# Substitutions in a helical minibinder against a Lachnospiraceae restriction endonuclease

The starting design was a 69-residue minibinder that lay against its target, a restriction endonuclease from Lachnospiraceae, mainly along its second helix.

Target sequence, possibly a single domain: MDGLQFEHRCAELLRYRGFHKVAVTKGSGDQGVDILAQKNGIKYGIQCKYYSYPVGNKAIQEAYAGADFYDCDVAMVMTNSTFTRQARELADKLGVELWEHCSPNGSSSVISRLMRIFNLFS

Starting binder: DKIIEIIRELIEIMEFYEELKRFFEEIIEKYKKKGDRRAVRKFKRIKERVLRALEKEMERAARELERLL

Modelled complex:
Amino acid sequence: MDGLQFEHRCAELLRYRGFHKVAVTKGSGDQGVDILAQKNGIKYGIQCKYYSYPVGNKAIQEAYAGADFYDCDVAMVMTNSTFTRQARELADKLGVELWEHCSPNGSSSVISRLMRIFNLFS
Amino acid sequence: DKIIEIIRELIEIMEFYEELKRFFEEIIEKYKKKGDRRAVRKFKRIKERVLRALEKEMERAARELERLL
Repeated sequence: MDGLQFEHRCAELLRYRGFHKVAVTKGSGDQGVDILAQKNGIKYGIQCKYYSYPVGNKAIQEAYAGADFYDCDVAMVMTNSTFTRQARELADKLGVELWEHCSPNGSSSVISRLMRIFNLFS
Repeated sequence: DKIIEIIRELIEIMEFYEELKRFFEEIIEKYKKKGDRRAVRKFKRIKERVLRALEKEMERAARELERLL
């Protein structure tokens, strides 16, 4: 799994979670946003981090700036890993959403099905 | 008995979630008509934060339900 593959997996997870207009940004000049998406009339600028170690403050700062550049309402960081305490504190102060332990869509559990049903109503 | 309580809790949270969506949409539309872009952005961020918190509660309840089934 590389970072590009992870970005596409994150896009699939977002669609499964009821986000729409999900677009993976490509090429140079992405300004720290890997995915643009919307939910409930809210535009998200999303950065994906595929790390073997916890995500630090730098990713939070990059996502915040990138979301502002793309005129998004909310910045988000999605990672397969976790976040450092300092990153969580910074994200809380800046209003950056954090999704950790983003795994493949290998779950057909009750949780997944309830979230799918919920998405049909949103 | 626990299962029924969790299902009832999920239904109540889902109903409240939809009510809050309508509430925030009305407020955001009000400030859009005033041309107040700062207020629109502020209420969109509050809306996202509140709705996300309810989503986390639903995820927790659904996870517990899954463990009991």

The early part of that helix faced the target's acidic Asp71–Asp73 loop, the middle crossed strands bearing Ile42, Tyr44, Val74 and Glu97, and the end reached Ile111 and Met115. The first helix touched target Asn40 and Phe118. All structures and binding effects described here were computed, and should be read as plausible estimates rather than measurements.

## 1. Position 48

Carrying histidine in place of Glu48, the binder was predicted to interact far more strongly than the starting design. The glutamate had hydrogen-bonded to target Tyr44 but sat close to the like charge of target Glu97. Histidine bonded to both and still packed on target Val74, so exchanging repulsion for a hydrogen bond probably explained the gain. Binder Arg52 also settled against Glu97. This variant became the running best.

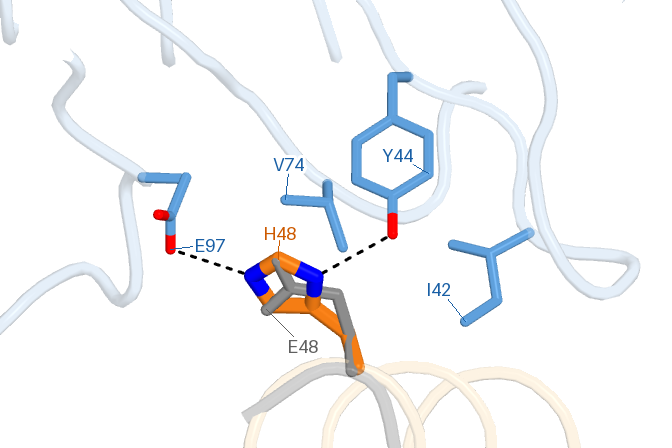
Histidine (orange) in place of binder Glu48 (gray), with target Ile42, Tyr44, Val74 and Glu97 (blue). Throughout, dashed lines are the polar contacts of just the one model drawn; the text goes by what most predictions agree on, which may be fewer bonds.

## 2. Position 41

With phenylalanine in place of Arg41, predicted affinity fell. Arginine had formed salt bridges with target Asp71 and Asp73 and a hydrogen bond to the Cys72 backbone. The uncharged ring merely rested on Asp73, suggesting that this acidic loop needed a polar, positive partner. Arg41 was retained.

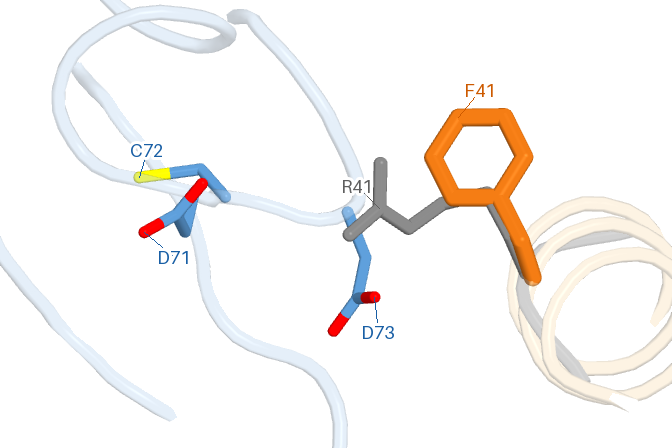
Phenylalanine in place of binder Arg41, with target Asp71, Cys72 and Asp73.

## 3. Positions 14, 47 and 58

Lysine in place of Met14, methionine in place of Lys47 and glutamine in place of Met58 gave essentially no change in predicted binding. Lys14 still lay on target Phe118, and Gln58 on target Met115. Met47 gave up a hydrogen bond to the target's Asn40 backbone but stayed packed against Asn40 and Ile42. None was carried forward.

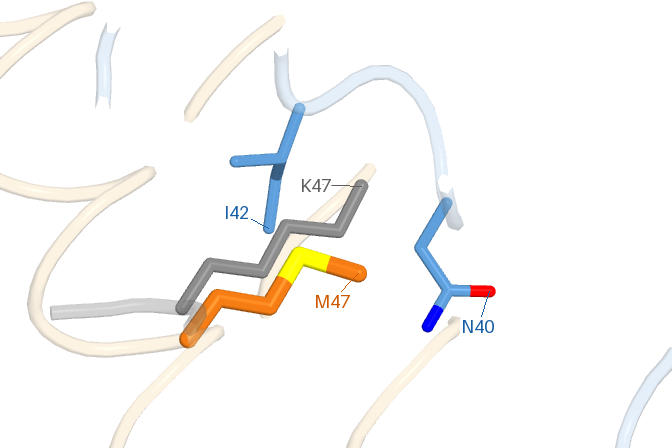
Methionine in place of binder Lys47, with target Asn40 and Ile42.

## 4. Position 47

The modelled grip of the variant with arginine in place of Lys47 loosened sharply, and no reliable binding arrangement emerged. Charge was conserved, so the broader guanidinium group may have fitted poorly where lysine had lain against target Asn40 and Ile42. The substitution was discarded.

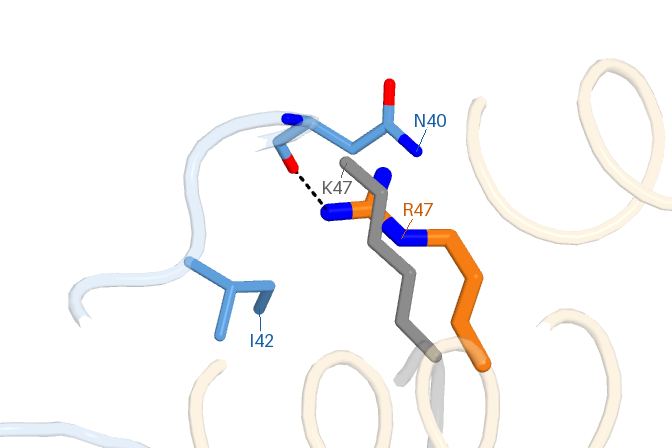
Arginine in place of binder Lys47, with target Asn40 and Ile42.

## 5. Position 41

Carrying lysine in place of Arg41, the binder formed a predicted interaction that roughly matched that of the running best. Lysine preserved the salt bridges to target Asp71 and Asp73 and hydrogen-bonded to the loop's backbone. Either long, positive side chain apparently served here, and arginine stayed.

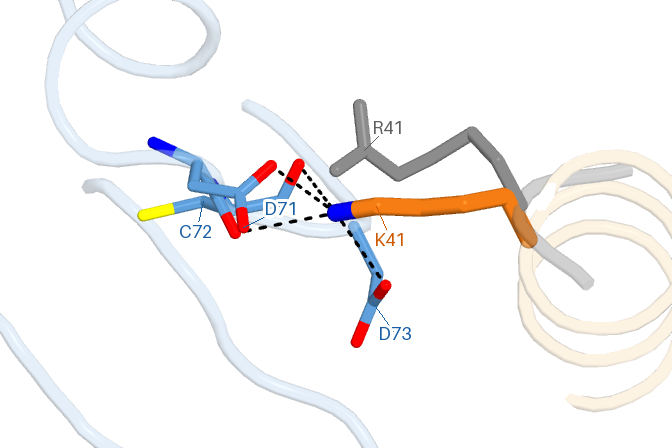
Lysine in place of binder Arg41, with target Asp71, Cys72 and Asp73.

## 6. Positions 17, 48 and 51

With threonine in place of Tyr17, glycine in place of His48 and asparagine in place of Leu51, computed affinity fell steeply, and the binder's placement became uncertain. Tyr17 and Leu51 had both contacted target Asn40. Glycine removed the ring that bonded to target Tyr44 and Glu97, and also tends to destabilize helices. Any of these could have contributed, and the set was dropped.

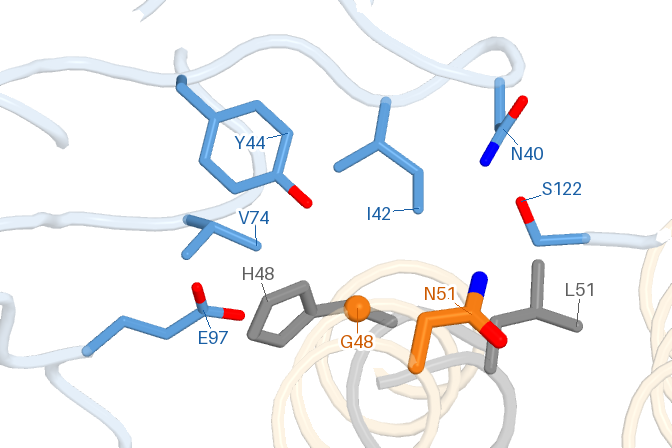
Glycine in place of binder His48 and asparagine in place of Leu51, with target Asn40, Ile42, Tyr44, Val74, Glu97 and Ser122.

## 7. Position 44

Isoleucine in place of Lys44 made a much worse binder in the prediction, with no dependable model of the complex. Lysine had lain against target Asp73 and formed a salt bridge with it. A shorter, branched hydrocarbon could not pair with that charge, which plausibly explained the loss. Lys44 remained.

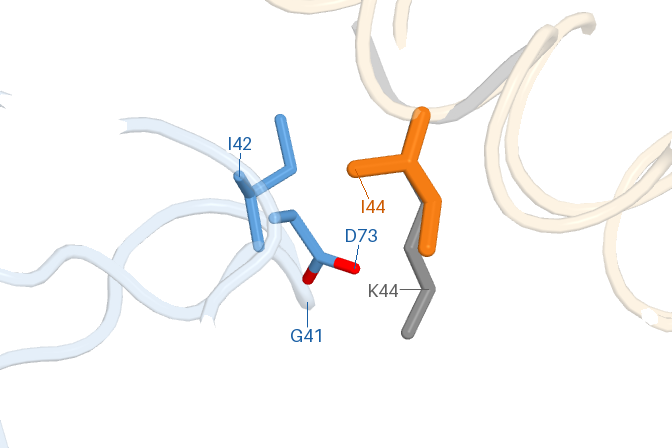
Isoleucine in place of binder Lys44, overlaid on the earlier design's pose, with target Gly41, Ile42 and Asp73.

## 8. Positions 10, 21 and 45

With isoleucine in place of Leu10, arginine in place of Lys21 and glutamine in place of Arg45, the predicted grip tightened. Arg21 hydrogen-bonded to target Asn40, where lysine had only packed, and binder Lys44 gained contact with target Ile42. Gln45 preserved a bond to the target's Asp73 backbone, while position 10 stayed outside the interface. No substitution could be credited individually, and all three entered the running best.

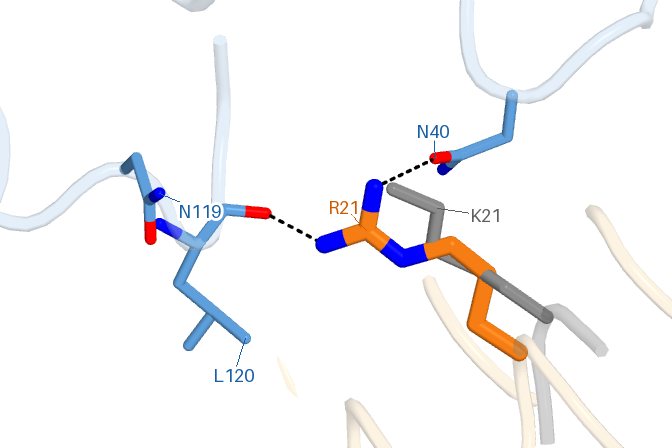
Arginine in place of binder Lys21, with target Asn40, Asn119 and Leu120.

## 9. Positions 7, 14 and 66

Carrying serine in place of Ile7, lysine in place of Met14 and alanine in place of Glu66, the binder was predicted to hold about as well as the running best. Lys14 left target Phe118 for Leu120 and the Asn119 backbone, while Ser7 came to touch Phe118. Position 66 only grazed the target before and after. This edge seemed accommodating, but nothing was adopted.

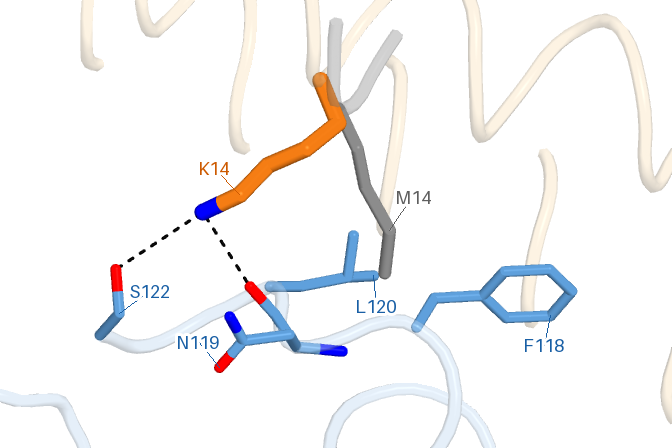
Lysine in place of binder Met14, with target Phe118, Asn119, Leu120 and Ser122.

## 10. Positions 41, 48 and 65

With methionine in place of Arg41, tyrosine in place of His48 and tryptophan in place of Leu65, expected affinity dropped heavily, and the complex could not be modelled with confidence. Methionine lacked the charge that had paired with target Asp71 and Asp73, and tyrosine may have been too large beside target Tyr44 and Glu97. Leu65 had made no lasting contact. The causes could not be separated, and the set was rejected.

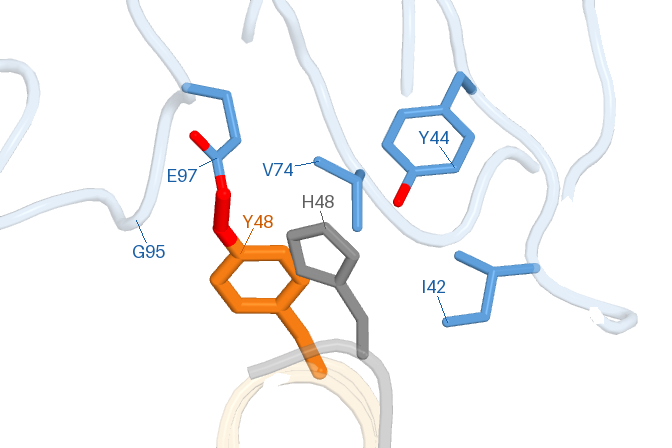
Tyrosine in place of binder His48, with target Ile42, Tyr44, Val74, Gly95 and Glu97.

## 11. Positions 14, 52 and 58

Valine in place of Met14, histidine in place of Arg52 and isoleucine in place of Met58 produced a worse predicted binder. Val14 and Ile58 maintained the packing on target Phe118 and Met115, respectively. His52 still touched target Trp99, but a hydrogen bond replaced the salt bridge to target Glu97. That lost charge pairing was a possible, unisolated cause. The running best stood.

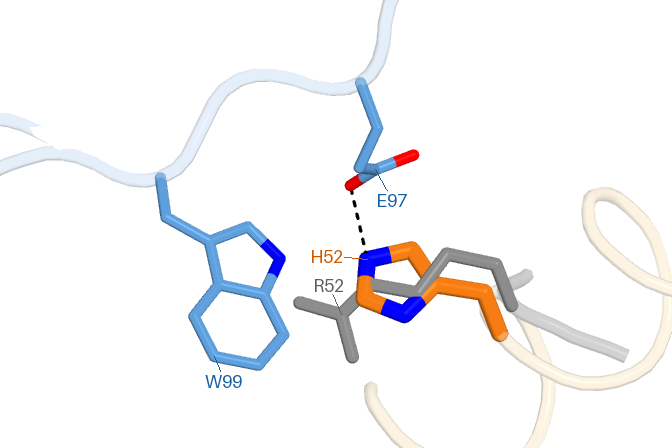
Histidine in place of binder Arg52, with target Glu97 and Trp99.

## 12. Positions 21, 47 and 62

With leucine in place of Arg21, arginine in place of Lys47 and lysine in place of Ala62, the computed grip loosened greatly, leaving no trustworthy pose. Arg47 had been similarly damaging alone and may have sufficed. Leucine also could not hydrogen-bond to target Asn40, and Lys62 put a charge where alanine had met target Ile111. None was kept.

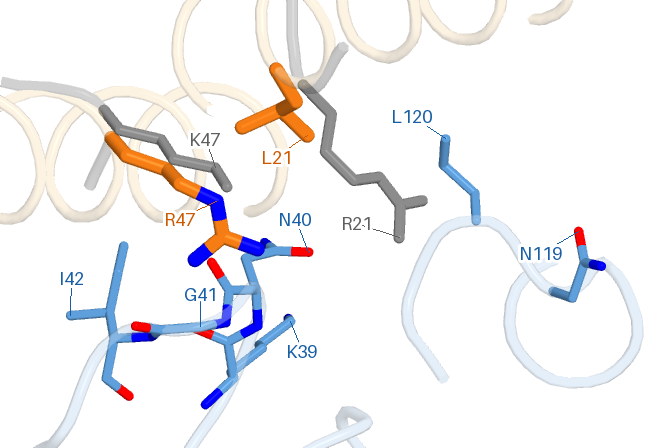
Arginine in place of binder Lys47 and leucine in place of Arg21, overlaid on the earlier design's pose, with target Lys39–Ile42, Asn119 and Leu120.

## 13. Positions 41, 47 and 54

Carrying lysine in place of Arg41, methionine in place of Lys47 and tyrosine in place of Leu54, the binder roughly equalled the running best in predicted strength. Lys41 held the target's acidic loop, Met47 packed on target Asn40 and Ile42, and position 54 remained without a stable contact. Binder Arg21 and Leu51 lost their contacts with Asn40 at no evident net cost. The set was not adopted.

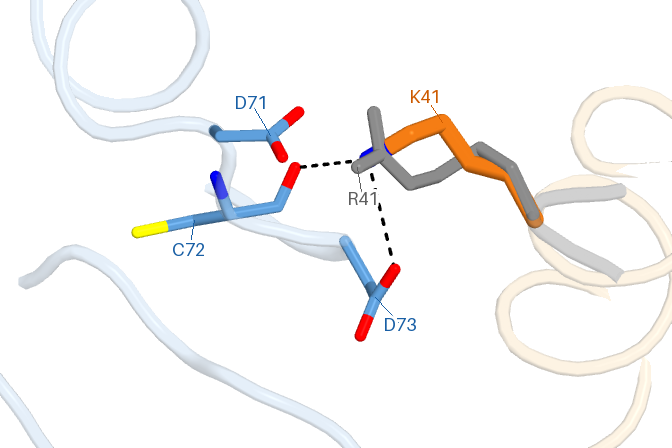
Lysine in place of binder Arg41, with target Asp71, Cys72 and Asp73.

## 14. Positions 41, 54 and 62

With lysine in place of Arg41, tyrosine in place of Leu54 and leucine in place of Ala62, modelled affinity held about steady. Lys41 and Tyr54 behaved as before. Leu62 extended alanine's contact with target Ile111 to Leu114 and Met115, yet the broader hydrophobic packing brought no net benefit. The running best was unchanged.

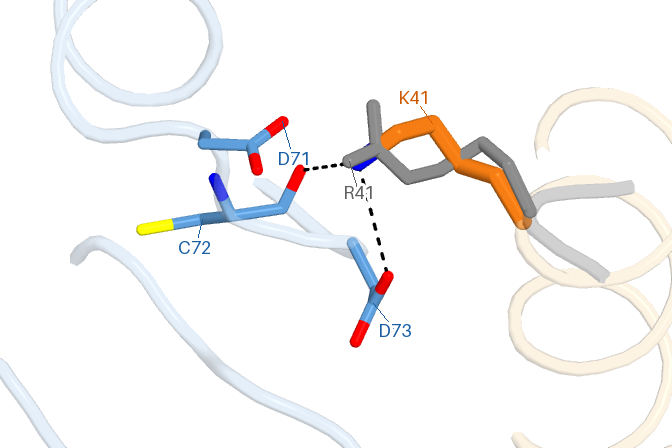
Lysine in place of binder Arg41, beside the target's Asp71–Asp73 loop.

## 15. Positions 21, 41 and 47

Lysine in place of Arg21, lysine in place of Arg41 and methionine in place of Lys47 left predicted binding much the same. The latter two repeated their earlier contacts. Lys21 hydrogen-bonded to target Asn40 as arginine had, suggesting that arginine was not uniquely suited there. These substitutions were set aside.

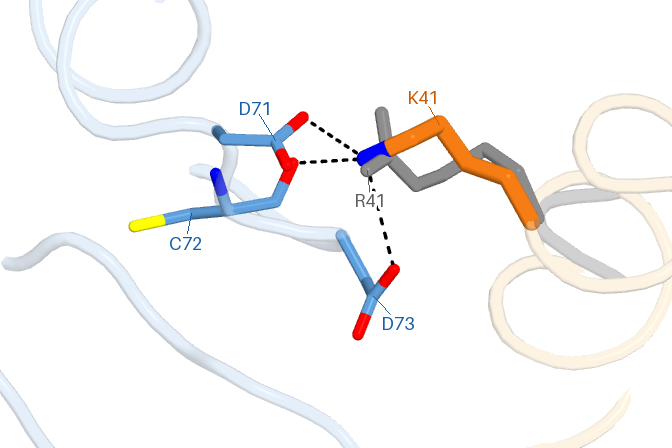
Lysine in place of binder Arg41, alongside target Asp71, Cys72 and Asp73.

## 16. Positions 17, 41 and 45

With methionine in place of Tyr17, glutamine in place of Arg41 and asparagine in place of Gln45, the expected grip became far looser, and no convincing pose was found. Methionine lacked tyrosine's hydroxyl for bonding to target Asn40, glutamine could not form salt bridges with target Asp71 and Asp73, and asparagine may have fallen short of the Asp73 backbone. Their separate effects were unknown, and all were discarded.

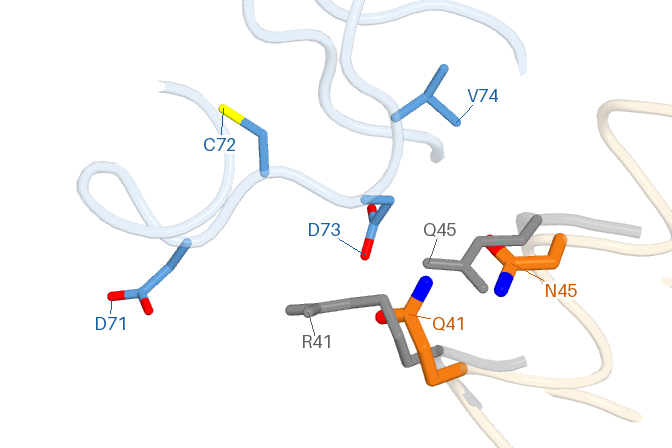
Glutamine in place of binder Arg41 and asparagine in place of Gln45, with target Asp71–Val74.

## 17. Positions 12, 23 and 47

Carrying lysine in place of Glu12, lysine in place of Phe23 and methionine in place of Lys47, the binder formed a computed interaction comparable to that of the running best. Positions 12 and 23 had no persistent target contact in either form. Met47 again packed on target Asn40 and Ile42 without the backbone hydrogen bond, which therefore appeared dispensable. Nothing was carried forward.

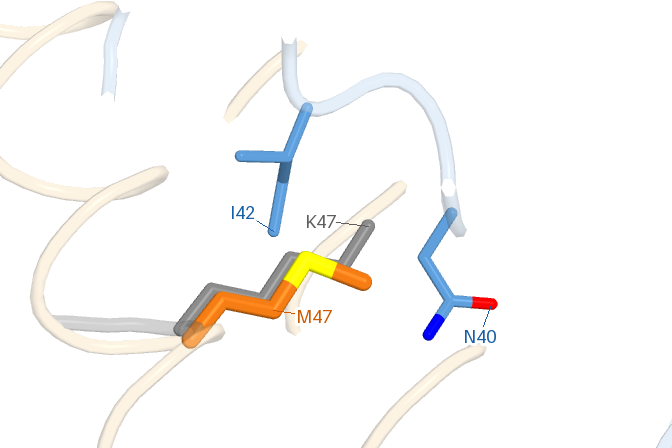
Methionine in place of binder Lys47, with target Asn40 and Ile42.

## 18. Position 47

With glutamine in place of Lys47, predicted affinity fell. Glutamine touched target Ile42 but neither bonded to nor packed on Asn40. Binder Arg21 and Leu51 also let go of Asn40, although that had happened without penalty in variants with Met47. The likelier cause was the lost packing on Asn40 from position 47 itself, which lysine and methionine both supplied. Lys47 was retained.

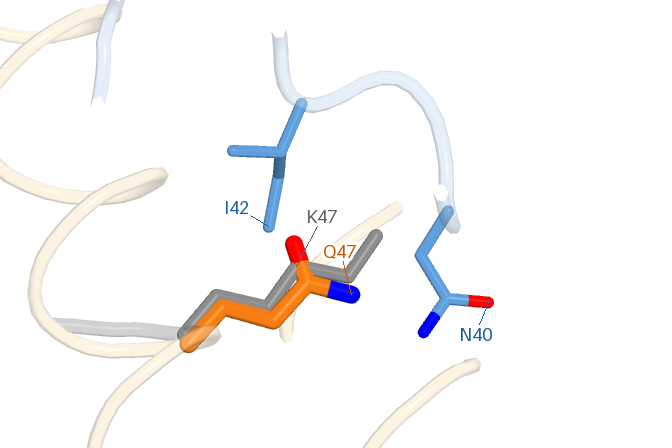
Glutamine in place of binder Lys47, with target Asn40 and Ile42.

## What the target wanted from a binder

The best design overall was variant 8, which carried Ile10, Arg21, Gln45 and His48. It was predicted to bind far better than the starting design, through a confidently modelled interface.

Final binder: DKIIEIIREIIEIMEFYEELRRFFEEIIEKYKKKGDRRAVRKFKQIKHRVLRALEKEMERAARELERLL

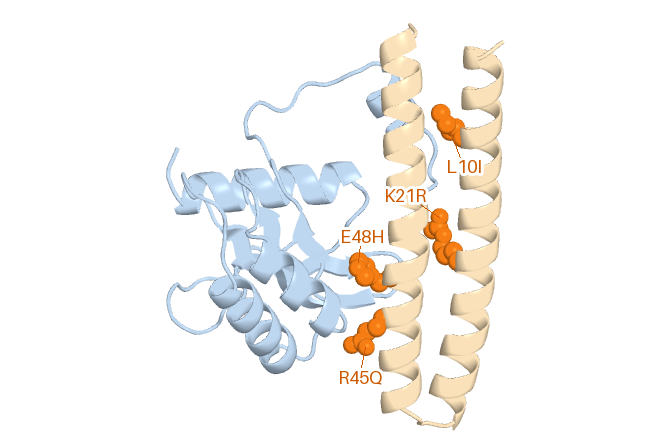
The final complex, with the target in pale blue, the binder in pale orange and side chains differing from the start as orange spheres.

The predictions placed the heart of the interface at binder positions 41, 44, 47 and 48. They favored arginine or lysine at 41 and lysine at 44, facing the target's acidic loop, and histidine at 48 to bond with target Tyr44 and Glu97. Position 47 suited a slender, flexible chain, lysine or methionine, lying against target Asn40 and Ile42. Support for Tyr17, Gln45, Arg52 and a long basic residue at 21 was less direct, coming only from combined substitutions. Positions 14, 54, 58 and 62 accepted some variation without predicted gain.

The predictions argued against uncharged residues at 41 or 44, arginine or glutamine at 47, and an acidic side chain at 48 beside the target's Glu97.